The starting design was a 119-residue nanobody (VHH) modelled against the bacterial toxin CcdB.

Target sequence: MARFDVYVNPGSHAATTPYLLDVQSDLLDVLDSCMVIPLRSLEHFPKVKLPGRLTPVVTIKGQDFLLETPKMGAIPRRLLTMPVLSLRDMQPEITSALDFLFHGY

Starting nanobody: QVQLVESGGGLVQAGGSLRLSCAASGSVDNIYKMGWYRQAPGKQRELVAAILSNGKILYADSVKGRFTISRDNAKNTVYLQMNSLKPGDTAVYYCNLIQRTRDWVARYWGQGTQVTVSS

All structures and outcomes here were computed, and none was measured in a lab. Numbering is sequential along each chain, with no antibody scheme applied.

The nanobody sat with its CDR3 along the target loop from P46 to G52, held by backbone hydrogen bonds. Binder residues Y32, R100 and V105 gathered around target V57 on a nearby strand. Binder K33 and R107 formed salt bridges with target D64, and binder K56 paired with target D89.

## Variant 1: R107->L

The CDR3 mutation R107->L made predicted binding much stronger. Arginine had rested on target L42, hydrogen-bonded to its backbone and paired with target D64. Leucine gave up those polar interactions, kept the backbone bond to target P46, and settled against L42, E43 and P46.

Elsewhere, binder Y37 switched from target G62 to D64, binder K33 replaced Y32 in bonding to target T59, and binder I98 reached target V57. The nonpolar surface of L42 and P46 probably suited leucine better than a long, charged side chain. This became the best design so far.

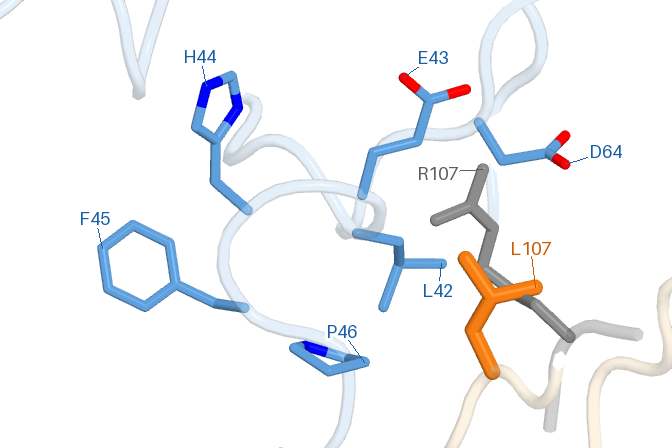
R107->L beside target L42, E43, P46 and D64, with the old side chain gray, the new one orange and target residues blue. Each close-up shows one of several predicted models, with close polar atoms joined by dashes; the text goes by what most predictions agree on, which may be fewer bonds.

## Variant 2: Y32->W, V105->I, A106->I

Combining Y32->W in CDR1 with V105->I and A106->I in CDR3 ranked far worse than the best design so far. The original residues had touched target V57, L66 and K47, respectively, but the variant could not be placed reliably. Each mutation added bulk, so crowding is plausible, though none can be blamed individually.

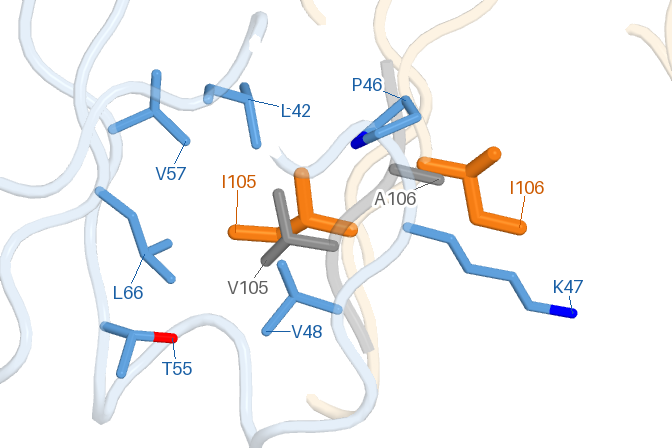
V105->I and A106->I near target L42, K47, V48 and L66.

## Variant 3: R100->K, T101->V, R102->L

Predicted binding was sharply reduced by R100->K, T101->V and R102->L together. Binder R100 and T101 had hydrogen-bonded to the backbone of target G52, while R102 only grazed target P51 and G52. No dependable pose emerged. Shortening the side chain at 100 and removing polar groups beside it may have unsettled this part of CDR3.

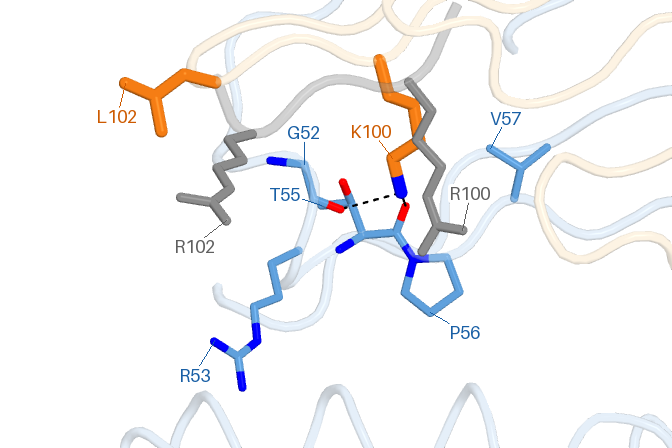
R100->K and R102->L near target G52, P56 and V57.

## Variant 4: R100->Y

On its own, R100->Y was computed to be highly unfavorable. Arginine had lain against target G52 and hydrogen-bonded to its backbone, whereas tyrosine left the nanobody's placement uncertain. A rigid ring may not fit where the flexible arginine chain did.

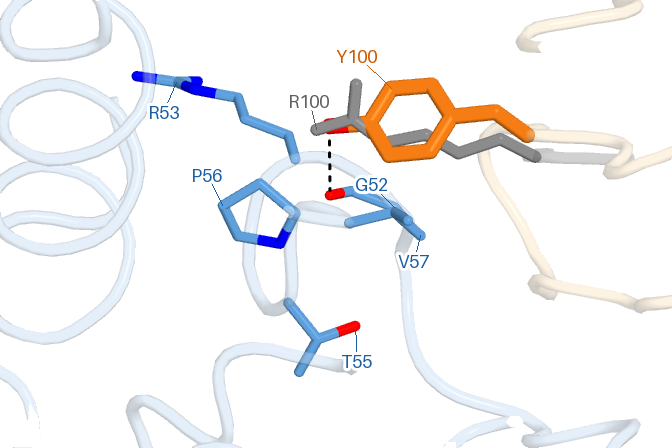
R100->Y beside target G52, P56 and V57.

## Variant 5: Y32->F

Y32->F left predicted binding essentially unchanged. Phenylalanine covered target V57 as tyrosine had, and binder I98 and V105 picked up contact with target L42. The hydroxyl therefore seemed dispensable, but with no clear gain, Y32 was retained.

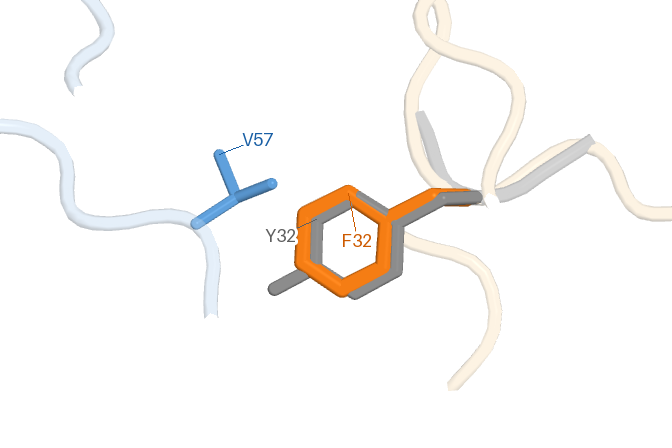
Y32->F next to target V57.

## Variant 6: D103->E, W104->Y

The pair D103->E and W104->Y improved predicted binding. Before and after, both CDR3 positions made backbone hydrogen bonds with target L50, and the ring at 104 leaned on target K47. These unchanged contacts do not explain the gain or show which mutation supplied it. Both were carried forward.

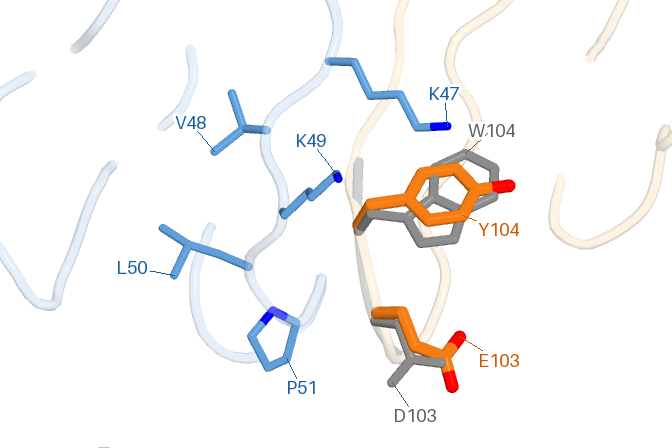
D103->E and W104->Y along target K47, K49 and L50.

## Variant 7: N54->T, L58->Q, A106->N

With N54->T and L58->Q in CDR2 and A106->N in CDR3, predicted binding was much weaker. Position 54 still had no consistent partner, Q58 newly brushed target T59, and N106 touched target K47 as alanine had.

The losses appeared elsewhere: binder R100, Y104 and L107 came away from target V57, K47 and E43, respectively. That suggests an indirect loosening of CDR3, with no single cause isolated.

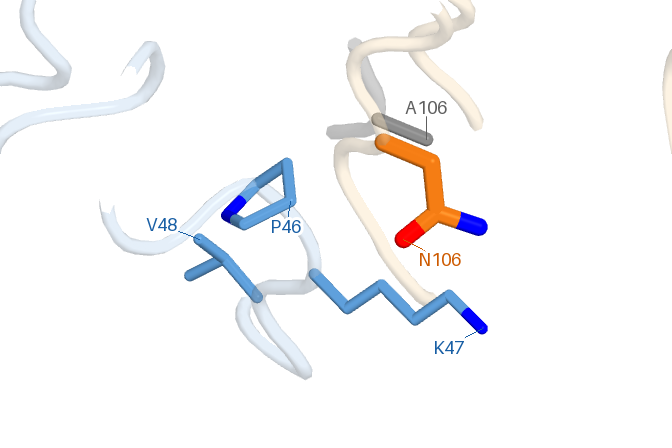
A106->N beside target P46, K47 and V48.

## Variant 8: N30->G, R100->M, A106->N

The combination of N30->G, R100->M and A106->N ranked better than the best design so far. Methionine gave up arginine's hydrogen bond to target G52 and a salt bridge with target E93, but lay across P56 as well as G52 and V57. A flexible, nonpolar chain plausibly suits that proline and valine surface.

Position 30 in CDR1 had no regular target contact either way, and position 106 stayed against target K47. Binder I98 and V105 gained contact with target L42, while Y104 left K47. Credit cannot be assigned to one mutation, although A106->N was evidently tolerable in this setting. All three were kept.

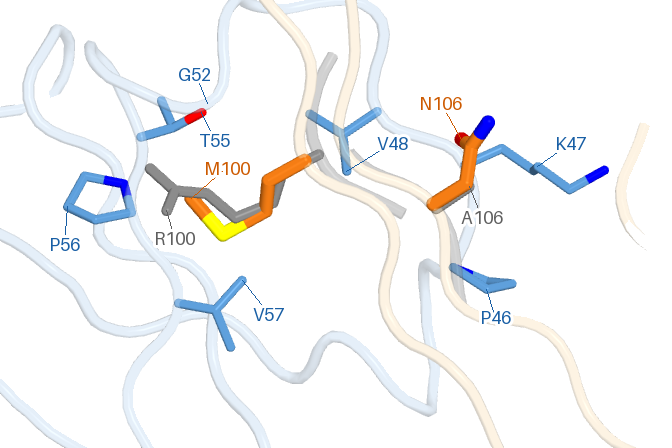
R100->M and A106->N with target K47, G52, P56 and V57.

## Variant 9: I98->R, V105->M

Introducing I98->R and V105->M in CDR3 greatly reduced predicted binding. Isoleucine had touched target L42, V57 and D64, whereas arginine kept only D64, now with a salt bridge. Methionine reached target V48, L50 and V57 but lost valine's contact with L66.

The pose shifted, breaking the hydrogen bonds from binder K33 to target T59 and from binder Y37 to target D64. The new salt bridge apparently could not offset disturbing the nonpolar center of the interface.

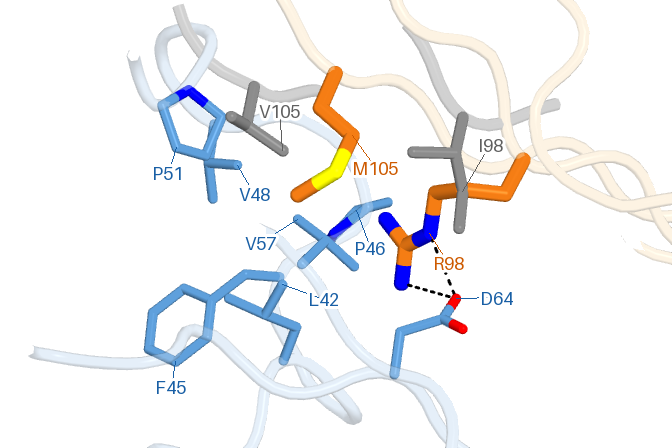
I98->R and V105->M among target L42, V48, V57 and D64.

## Variant 10: Y32->V

Y32->V ranked far worse. Tyrosine had covered target V57 and hydrogen-bonded to its backbone, and the valine variant had no trustworthy pose. Since phenylalanine had been tolerated earlier, the likely loss was the ring's reach and flat surface.

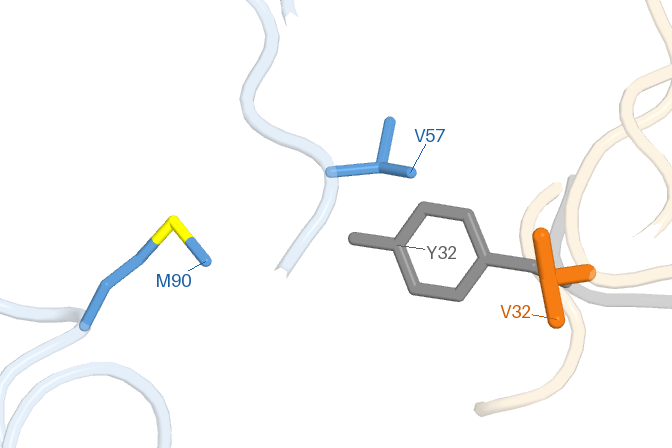
Y32->V near target V57 and M90.

## Variant 11: K56->L, Y104->R, L107->K

Together, K56->L, Y104->R and L107->K were computed to be strongly unfavorable. They removed the charge that paired with target D89, the ring of a residue backbone-bonded to target L50, and the leucine resting on target L42 and P46. The new arrangement was too uncertain to interpret. A penalty for positive charge at 107 would agree with variant 1, but was not isolated here.

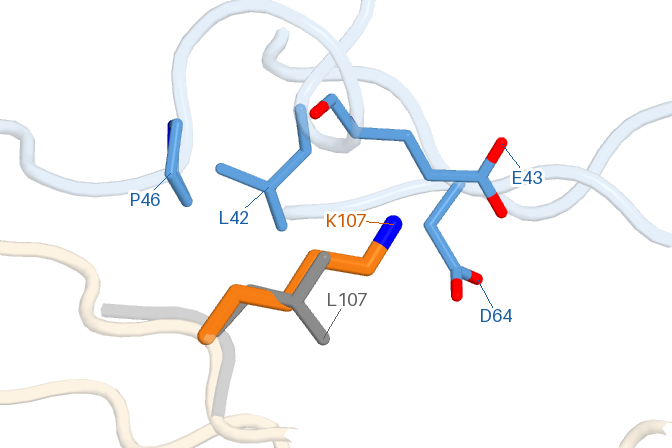
L107->K, laid onto the earlier design's pose, near target L42, E43, P46 and D64.

## Variant 12: I98->L, V105->L

Predicted binding fell steeply with I98->L and V105->L. Both original residues had met target L42, with I98 also against V57 and D64, and V105 against L66. The variant found no convincing placement despite remaining hydrophobic. Isoleucine and valine branch at the beta carbon and favor extended backbones, so shape probably mattered at one or both positions.

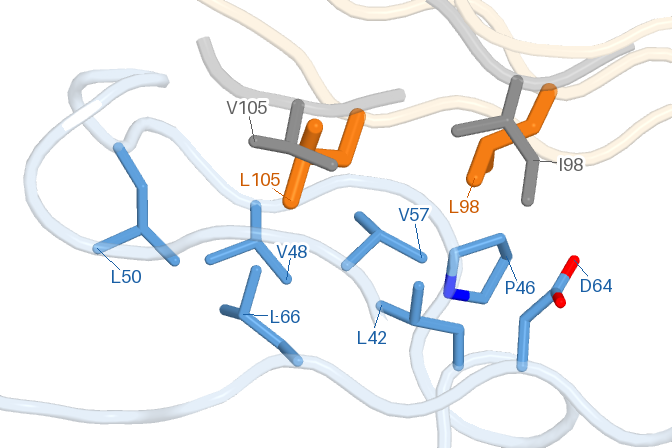
I98->L and V105->L among target L42, V57, D64 and L66.

## Variant 13: L58->Q, N106->D

The variant carrying L58->Q and N106->D ranked much worse. Glutamine replaced leucine's nonpolar contact with target T59 with a hydrogen bond, and aspartate touched target K47 as asparagine had, without forming a salt bridge. Those contacts do not account for so large a drop. L58->Q also appeared in variant 7, making it a suspect, but it was never tested alone.

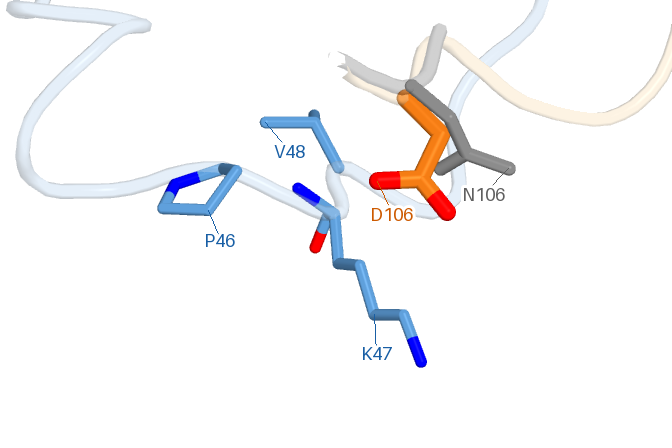
N106->D beside target P46, K47 and V48.

## Variant 14: I98->Y, V105->W, N106->W

I98->Y, V105->W and N106->W gave far weaker predicted binding. The smaller originals had fitted against target L42, K47, V57, D64 and L66, and with the aromatics no reliable complex was modelled. The rings were probably too large for this closely fitted stretch.

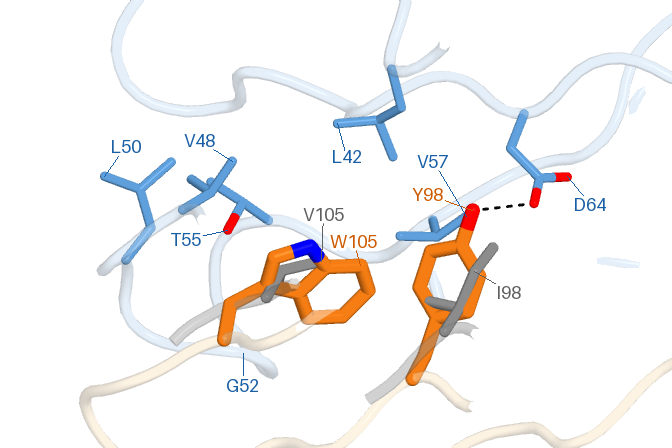
I98->Y and V105->W near target L42, V48, V57 and D64.

## Variant 15: N106->G

N106->G reduced predicted binding. Asparagine had rested against target K47, whereas glycine only skimmed target P46. Removing the side chain likely cost contact surface, and may have added flexibility between the backbone-bonded binder residues 105 and 107.

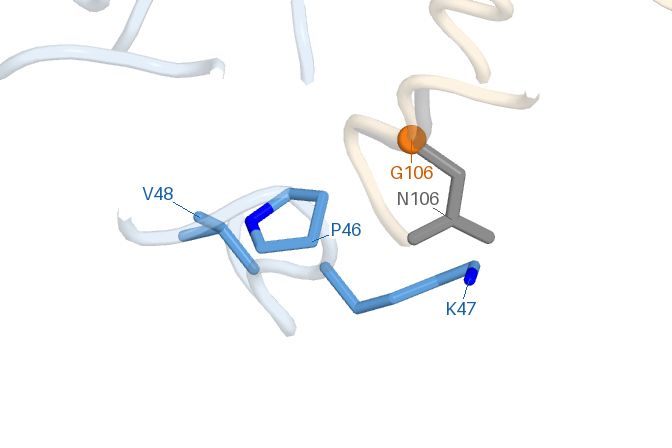
N106->G next to target P46, K47 and V48.

## Variant 16: L107->I

L107->I was computed to be very unfavorable. Leucine had nestled against target L42 and P46 while bonding to the P46 backbone, but its isomer left the pose unresolved. Moving the branch closer to the backbone presumably spoiled that fit, so hydrophobicity alone seemed insufficient.

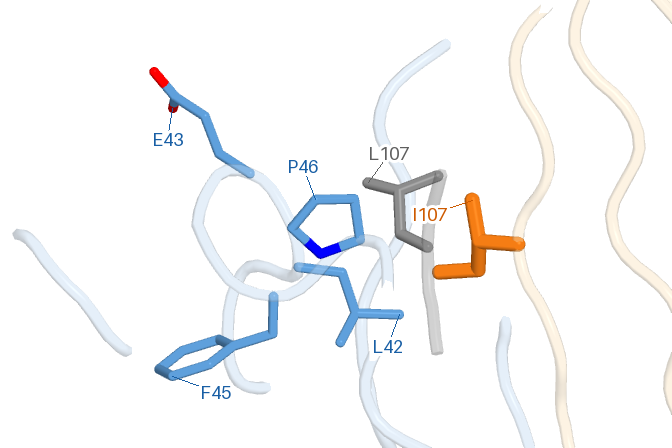
L107->I beside target L42, E43, F45 and P46.

## The best design and what the predictions favor

Variant 8 was the best overall, ranking far better than the start, with a confidently predicted interface. It carried N30->G, R100->M, D103->E, W104->Y, A106->N and R107->L.

Final nanobody: QVQLVESGGGLVQAGGSLRLSCAASGSVDGIYKMGWYRQAPGKQRELVAAILSNGKILYADSVKGRFTISRDNAKNTVYLQMNSLKPGDTAVYYCNLIQMTREYVNLYWGQGTQVTVSS

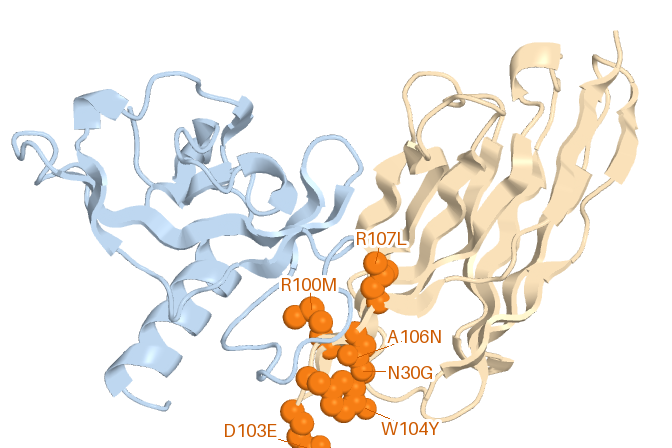
The final complex, with the target pale blue, the binder pale orange and side chains that differ from the start as orange spheres.

The predictions favor a CDR3 whose backbone bonds to target P46, V48, L50 and G52, with closely fitted nonpolar side chains over target L42, P46, V57 and L66. Leucine at binder position 107 has the clearest support, being the only gain isolated by a single mutation. I98 and V105 look worth keeping, since every combination that altered either ranked far worse.

Around that center, the predictions favor tyrosine or phenylalanine at binder position 32 and a modest side chain such as asparagine at 106. M100, E103 and Y104 are supported only as parts of combinations. The best design also retained polar links from binder K33 and Y37 to target D64, and from binder K56 to target D89.

The predictions argue against valine at binder position 32, tyrosine at 100, glycine at 106, and arginine or isoleucine at 107. Less directly, they also disfavor glutamine at 58 and added bulk or charge at 98, 105 and 106.